Scientist: The target is an HTH merR-type domain-containing protein, with this sequence: MLIGELSRRTGVSTRLLRYYEEQGLLTPGRGTNGYRHYGEDAVLTVQRIRVLLGAGLTTEVIRTVLPCVRGTGTGFEWCTEVRSVLEGELASMDARIDALRRNRDAVAAYLAQPADGASRNEAP

The starting minibinder is: MSLEEKLKSVENPDQLMAILAELFDDDDEDDEAFDKAARKALDAYNRSGGMSPSAIAEILSIIEEALQ

Structure prediction before any mutation:
Amino acid sequence: MLIGELSRRTGVSTRLLRYYEEQGLLTPGRGTNGYRHYGEDAVLTVQRIRVLLGAGLTTEVIRTVLPCVRGTGTGFEWCTEVRSVLEGELASMDARIDALRRNRDAVAAYLAQPADGASRNEAP
Amino acid sequence: MSLEEKLKSVENPDQLMAILAELFDDDDEDDEAFDKAARKALDAYNRSGGMSPSAIAEILSIIEEALQ
Repeated sequence: MLIGELSRRTGVSTRLLRYYEEQGLLTPGRGTNGYRHYGEDAVLTVQRIRVLLGAGLTTEVIRTVLPCVRGTGTGFEWCTEVRSVLEGELASMDARIDALRRNRDAVAAYLAQPADGASRNEAP
Repeated sequence: MSLEEKLKSVENPDQLMAILAELFDDDDEDDEAFDKAARKALDAYNRSGGMSPSAIAEILSIIEEALQ
């Protein structure tokens, strides 16, 4: 399919699709007329790029990760470097979650203090 | 809806990239300007861990410079 059809099927603008190509995330084939030609697998690839961007990964990290997420989604062929990168990203996310939870708990503890009859959090 | 209000609603980089793509004409000459602005905006978003007030201000500045 051409870039216009890929854009319609994925809901991603042709400008953003060209950006993905420039970043090495999307690799079109060449058709007989020299136009960019995308297989049916390109739709899945674009969807995966969107999911990974939505998770907060940089385009450079996504370029490394995409080869490990193949057609059926079941095979990782060379993921040692990718595993280390993703483990680091998860650890960073977990640290932020823990910090937010501690802040949430501090506020909850403040509200649980007996007040002059105004406290709502004495019995959660 | 103002651009600042759109940016405040961004929950992930995919939404940020979609907003940026809407702001540039779909013209091959603008691809370099878009690529540069997108890299800078995404970097600002990721450094801040989201759309903090400082990230929004930086991204607005990036967009203004790119669209001059």

The structures and binding effects here are all computed, not measured, and may be mistaken.

Is A21E+D35E+L42V in the binder predicted to be neutral for binding?

Colleague: No, it's predicted to be very detrimental, so the starting design remains the parent. In the parent, binder A21 grazes target S13, R15 and L16, and binder L42 grazes target L53 and T59. Binder D35 rests on target Y19, near the like charge of target E22. The variant has no reliable pose, leaving no new contacts to inspect. Glutamate might crowd position 21 or prolong the repulsion at 35, but neither is tested alone.

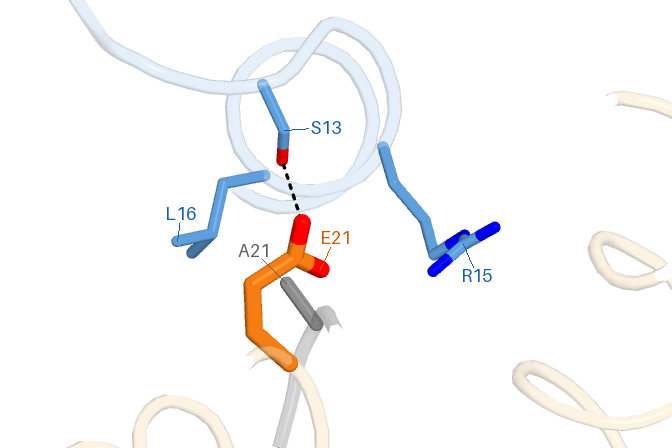
A21E beside target S13, R15 and L16, with the old side chain gray, the new one orange and target residues blue. Dashes in these pictures mark polar contacts in a single prediction; the text follows the consensus of the predictions, so the two can differ.

Scientist: For D30T+D35N, which way does predicted binding move?

Colleague: Upward, and this design becomes the parent. In the binder's loop, D30 hydrogen-bonds to target R15 through its backbone, and T30 also hydrogen-bonds to that arginine. Binder N35 keeps the contact with target Y19 and lies against target E22 without aspartate's negative charge. Relief of that repulsion is a plausible reason, though the replacements can't be credited separately.

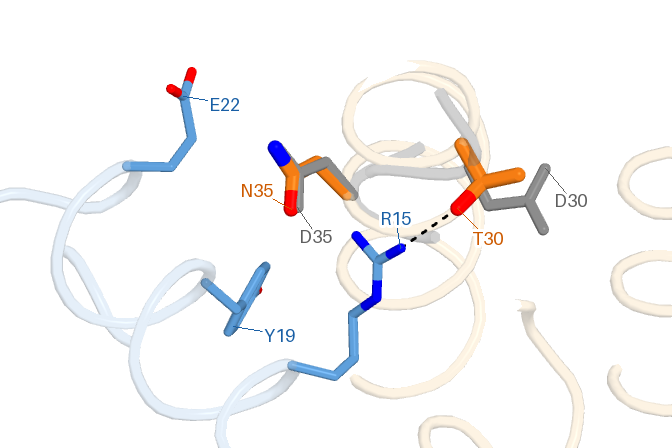
D35N and D30T with target R15, Y19 and E22.

Scientist: Suppose I claim that the D14F variant and the parent bind about equally. True or false?

Colleague: True, as modelled, so the parent stays. Binder D14, in helix 2, forms a salt bridge with target R50. Phenylalanine gives that up and sits against target V12, L16, R50 and L53, while binder M17 gains contact with target L53. The added nonpolar contact seems to pay for the lost charge pair.

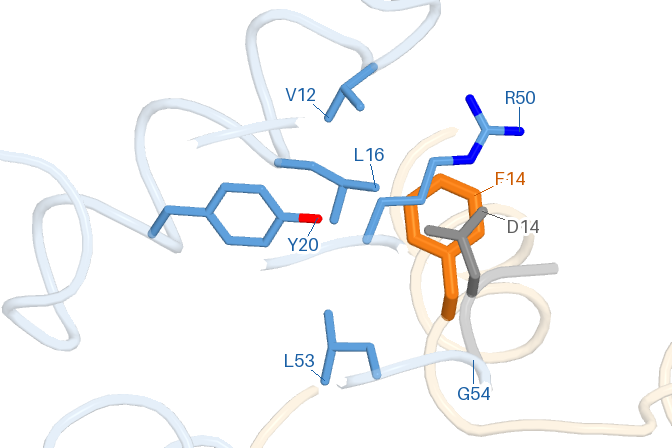
D14F among target V12, L16, R50 and L53.

Scientist: Is D14G+A21S+N35E expected to bind better than the parent, worse, or the same?

Colleague: Far worse in the prediction, and it is dropped. No dependable pose emerges. Glycine removes the side chain that pairs with target R50 and tends to loosen helices. Serine puts a polar group where binder A21 meets target R15 and L16, and glutamate returns negative charge to a position beside target E22. Any of these could contribute.

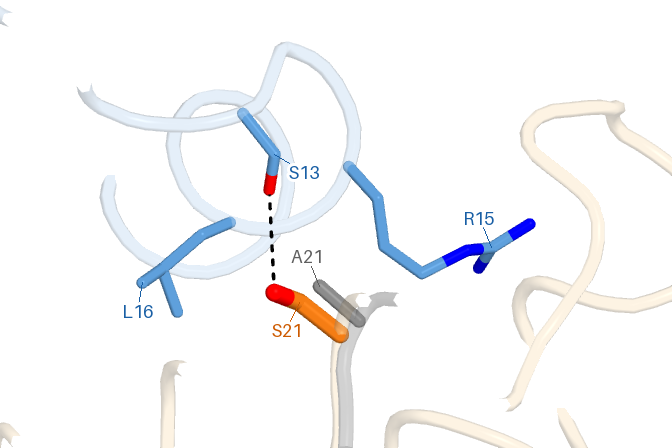
A21S near target S13, R15 and L16.

Scientist: So if I introduce R39N, does predicted binding go down?

Colleague: No, it goes up, and N39 joins the parent. Binder R39, in helix 3, lies against target Y19 and Q23, whereas asparagine hydrogen-bonds to them. A short amide can both donate and accept hydrogen bonds, and it apparently fits these polar partners better than a long, flexible arginine does.

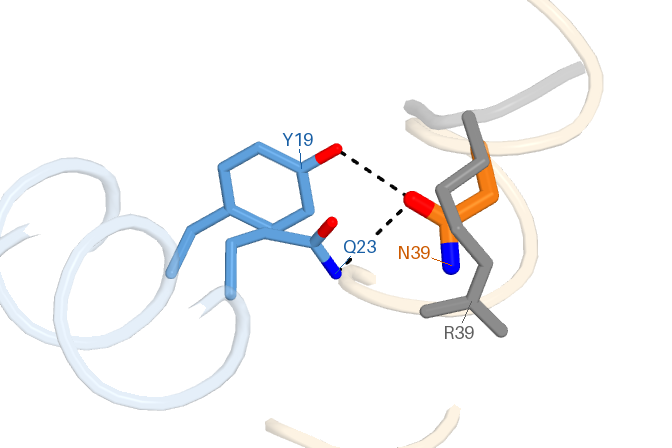
R39N with target Y19 and Q23.

Scientist: Is N39L a neutral change, then?

Colleague: No, it's predicted to be detrimental, so N39 stays. Leucine is close to asparagine in size, but its side chain cannot hydrogen-bond, and it only brushes target Y19 and Q23. That supports the idea that this position needs well-placed polar groups.

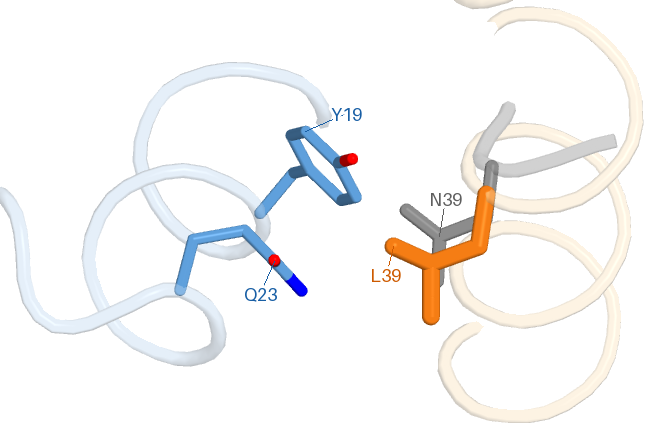
N39L beside target Y19 and Q23.

Scientist: What direction does binding take with D14F+L20V+N39R?

Colleague: Steeply downward in the prediction, and the parent stands. Binder F14 exchanges the salt bridge to target R50 for contact with target V12, still touching R50 and L53. Binder R39 loses asparagine's hydrogen bonds and merely skims target Y19, E22 and Q23, and binder D28 loses a salt bridge to target R18. Binder position 20 has no lasting target contact as leucine or valine. Undoing the favorable R39N probably explains part of the drop.

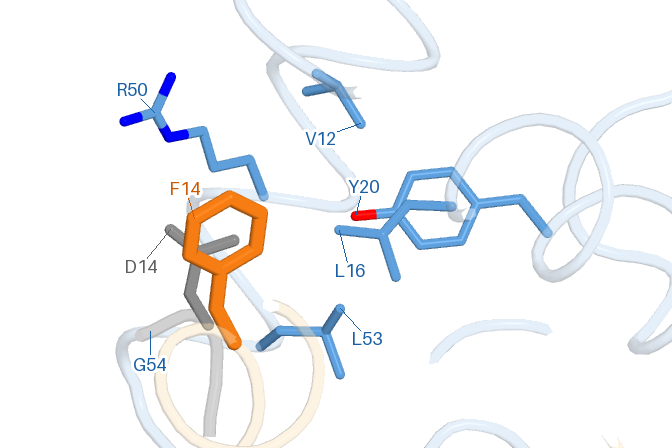
D14F, from D14F+L20V+N39R, with target V12, R50 and L53.

Scientist: True or false: D14F+I63V binds about as well as the parent?

Colleague: False; it's predicted to bind worse and isn't kept. Binder F14 again touches target V12, R50 and L53 without the salt bridge. Binder position 63, in helix 4, makes no persistent target contact before or after. Since D14F alone is neutral on an earlier parent, valine may be weakening the binder's own fold, but the contacts don't explain the loss.

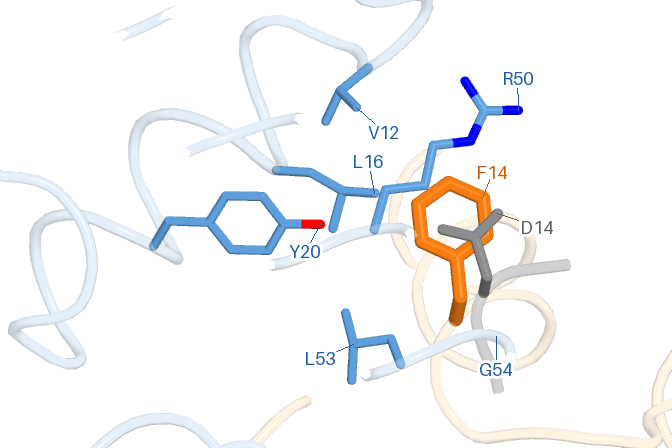
D14F, from D14F+I63V, against target V12, R50 and L53.

Scientist: How does D31R+N39L compare with the parent: better, worse or the same?

Colleague: Worse, by prediction, so it is set aside. Binder D31, in helix 3, forms salt bridges with target R15 and R18. Arginine abandons them and pairs with target E22. In the binder's loop, D28 loses its salt bridge to target R18, while D26 gains contact with target T14 and R15. Binder L39 again lacks the hydrogen bonds. N39L is unfavorable by itself, so the cost of the charge reversal is uncertain.

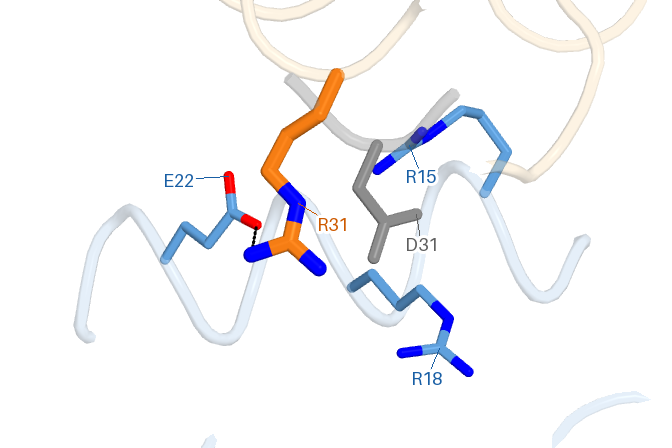
D31R with target R15, R18 and E22.

Scientist: If I make F34M+A38G, does binding drop?

Colleague: Yes, it's predicted to drop, and the parent is unchanged. Binder F34, in helix 3, fits against target R15, L16 and Y19, but methionine no longer reaches L16. Glycine hardly meets target Y19, which binder A38 rests on, and binder N35 loses that tyrosine too. Binder D31 also ends up near the like charge of target E22. Together, the replacements appear to thin the packing along this helix.

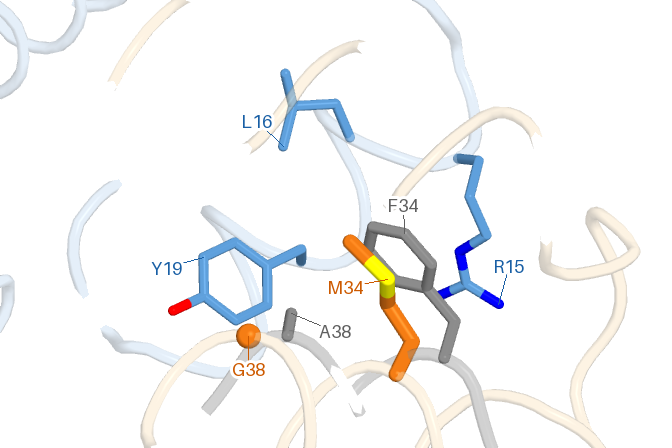
F34M and A38G with target R15, L16 and Y19.

Scientist: Would D14L be neutral for binding?

Colleague: Yes, neutral as computed, and D14 stays. Leucine loses the salt bridge but keeps contact with target R50 and L53 and adds G54. Nearby, binder P13 shifts from target G56 to G54, which binder N12 releases. As with phenylalanine, nonpolar contact seems an even trade for the charge pair.

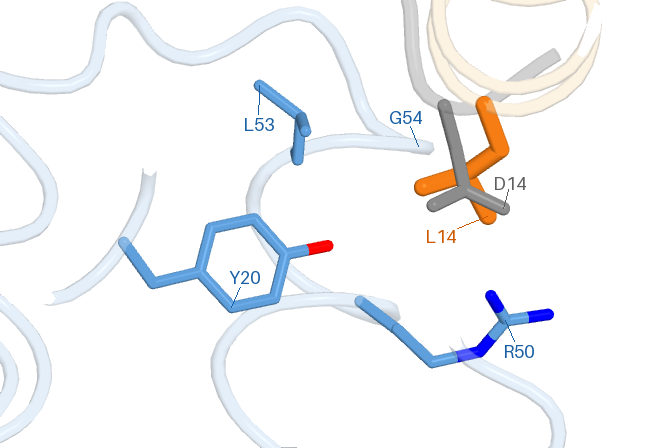
D14L beside target R50, L53 and G54.

Scientist: Which way does A18E+D25G+A38L take binding?

Colleague: Upward in the prediction, making this the new parent. Binder A18, in helix 2, only grazes target L16, while glutamate reaches target R50 for a salt bridge. Binder G25 keeps the backbone hydrogen bond to target R15, and binder L38 puts a larger side chain against target Y19. Binder M17 gains contact with target Y20 and L53, and binder F24 gains a backbone hydrogen bond to target R15.

Some contacts go: binder A21 with target R15, binder N35 with target E22, and binder N39's hydrogen bond to target Q23. The new charge pair and fuller packing may outweigh those losses, but no replacement is isolated.

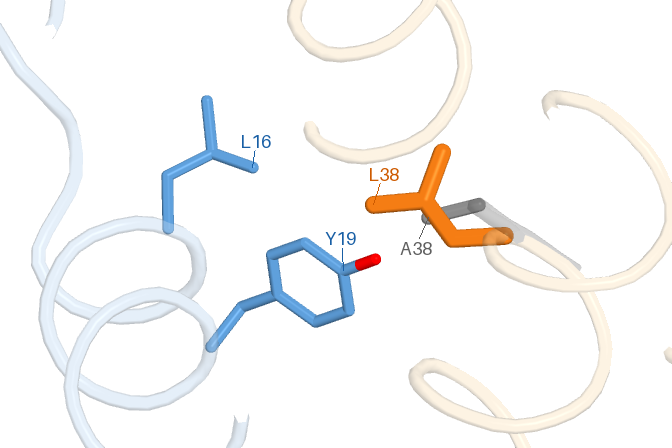
A38L with target L16 and Y19.

Scientist: My claim is that F24L+L42P and the parent bind about equally. Is that true?

Colleague: False; the variant is predicted to bind much worse and is discarded. Binder positions 24 and 25 lose their backbone hydrogen bonds to target R15, and binder M17 loses target Y20 and L53. Binder L42's faint contact with target Y19 disappears as well. Proline could disrupt helix 3, and leucine at 24 could alter how helix 2 leads into the loop, so either might displace the contacts.

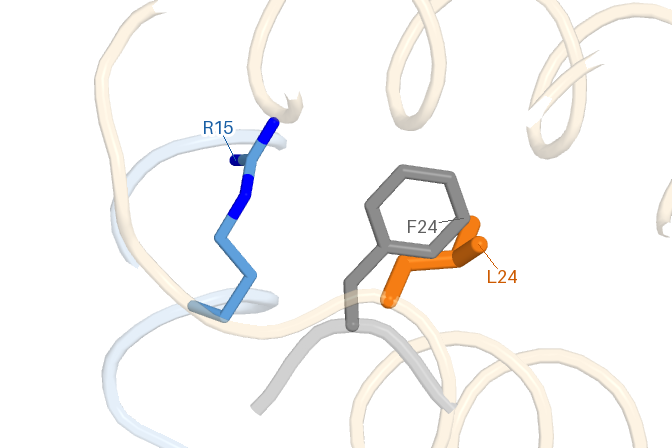
F24L near target R15.

Scientist: Is P13V+D14Q+F34V better, worse or the same?

Colleague: It's predicted to be far worse, with no trustworthy pose, so the parent holds. In the parent, binder P13 nestles against target L53 and G56, binder D14 pairs with target R50, and binder F34 covers target R15 and L16. The design removes proline's rigidity, the negative charge and the aromatic ring at once, and their effects can't be separated.

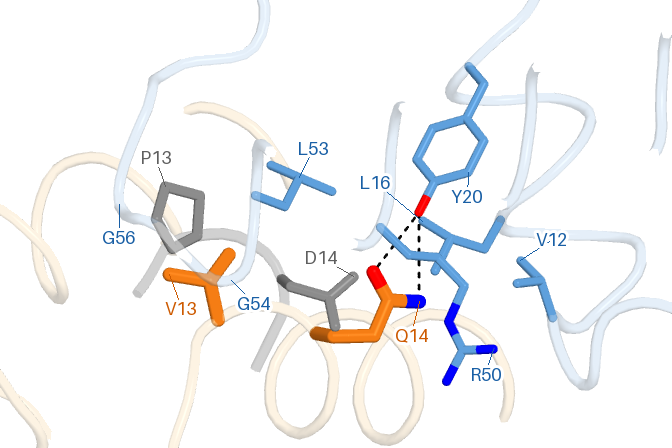
D14Q and P13V with target R50, L53 and G56.

Scientist: And if I introduce P13E+T30E, does binding go down?

Colleague: Yes, modelled binding falls, and neither is kept. Binder E13 leaves proline's place against target L53 and G56, touching target T58 and hydrogen-bonding to the backbone of target T59. Binder E30 loses threonine's hydrogen bonds to target R15 and scarcely reaches it. Binder M17 also loses target Y20, though binder D14 rests more on target R50. An opposite charge, it seems, doesn't guarantee a good fit to an arginine.

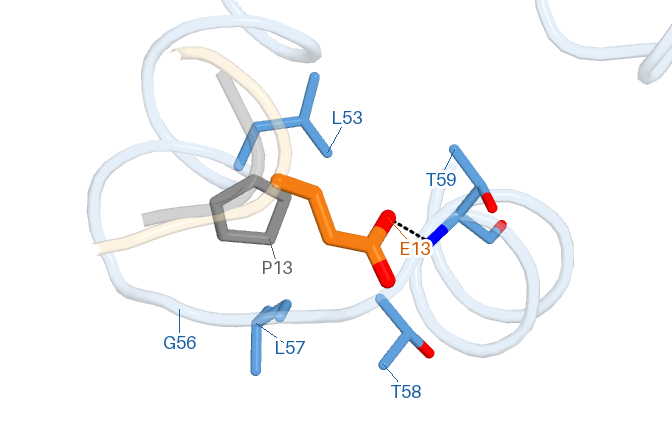
P13E with target L53, G56, T58 and T59.

Scientist: Is K8A+D14F+A44V neutral as far as binding goes?

Colleague: Yes, it's predicted to be neutral, and the parent stays. Binder positions 8 and 44, in helices 1 and 3, have no regular target contact either way. Binder F14 touches target V12, R50 and L53, and binder A21 regains target R15. Those contacts may offset the loss of the salt bridges from binder D14 and E18 to target R50, and of binder M17's hold on target Y19 and Y20.

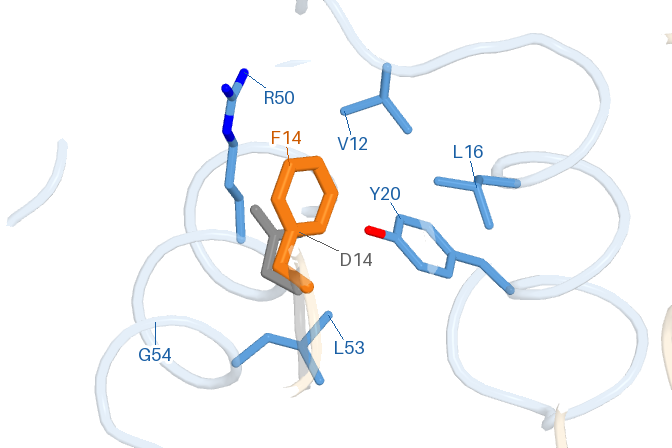
D14F, from K8A+D14F+A44V, with target V12, R50 and L53.

Scientist: Does D28P+D43A move binding in either direction?

Colleague: No change is predicted, so it isn't adopted. Binder D28, in the loop, leans on target R18, and proline does the same. Binder position 43, in helix 3, makes no sustained target contact as either residue. Neither negative charge appears essential in this parent.

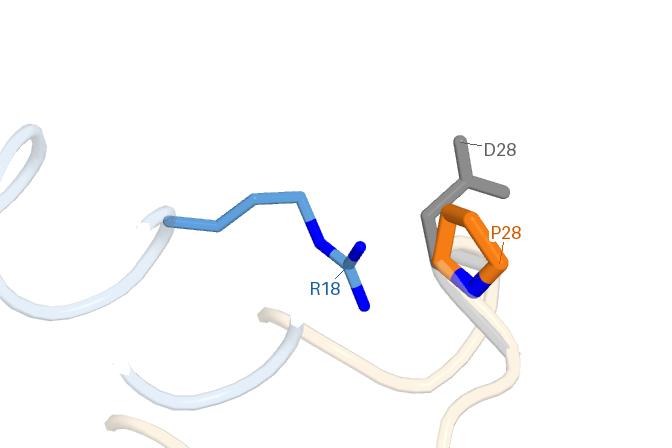
D28P beside target R18.

Scientist: True or false: D14F alone, on the present parent, binds about equally?

Colleague: True, according to the prediction, and D14 is retained. Phenylalanine again contacts target V12, R50 and L53 in place of the salt bridge, and binder A21 gains target R15. Binder E18 loses its pairing with target R50, and binder M17 loses target Y19 and Y20. The same shifts occur with K8A+D14F+A44V, which suggests that F14 causes them.

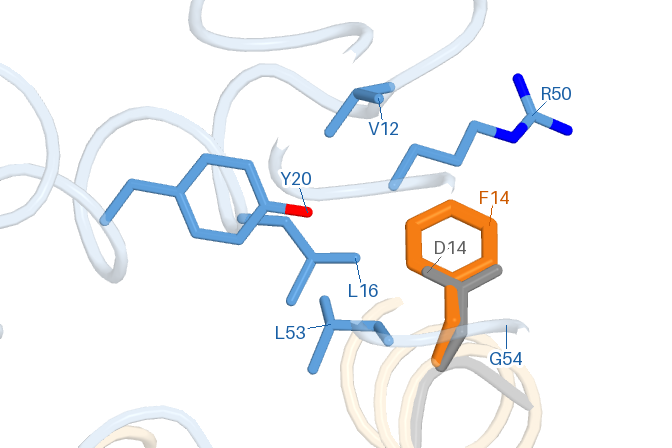
D14F with target V12, L16, R50 and L53.

Scientist: Which design is best overall?

Colleague: The one carrying A18E+D25G+D30T+D35N+A38L+R39N. It is predicted to bind far better than the start, with a confidently modelled interface. Its sequence is: MSLEEKLKSVENPDQLMEILAELFGDDDETDEAFNKALNKALDAYNRSGGMSPSAIAEILSIIEEALQ

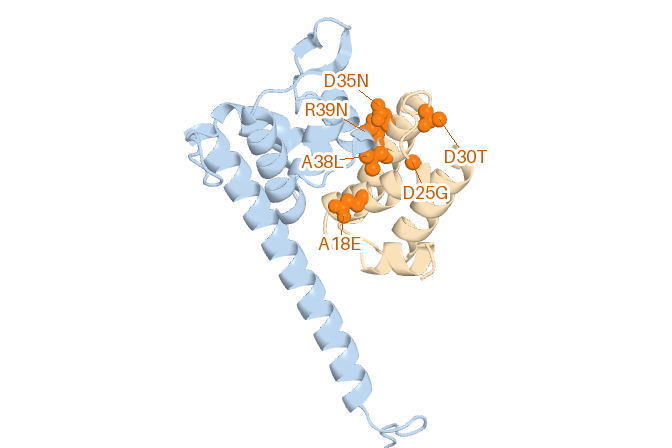
The whole final complex, with the target pale blue, the binder pale orange and side chains that differ from the start as orange spheres.

Scientist: What does this target want from a binder?

Colleague: The predictions favor an acidic loop and helix start around target R15 and R18. Binder D26 and D31 supply salt bridges, T30 hydrogen-bonds to target R15, and so does the backbone at 24, 25 and 27.

They also favor nonpolar packing on target L16, Y19, Y20 and L53, shared among binder P13, M17, A21, F34 and L38. Beside target Y19, neutral amides suit binder positions 35 and 39, with the clearest evidence for N39. Target R50 pairs with binder D14 and E18, although phenylalanine or leucine at 14 does about as well.

The predictions argue against leucine or arginine at binder position 39. More tentatively, since these come only in combination, avoid negative charge at 35 near target E22, positive charge at 31, smaller side chains at 34 and 38, losing P13, and proline inside helix 3.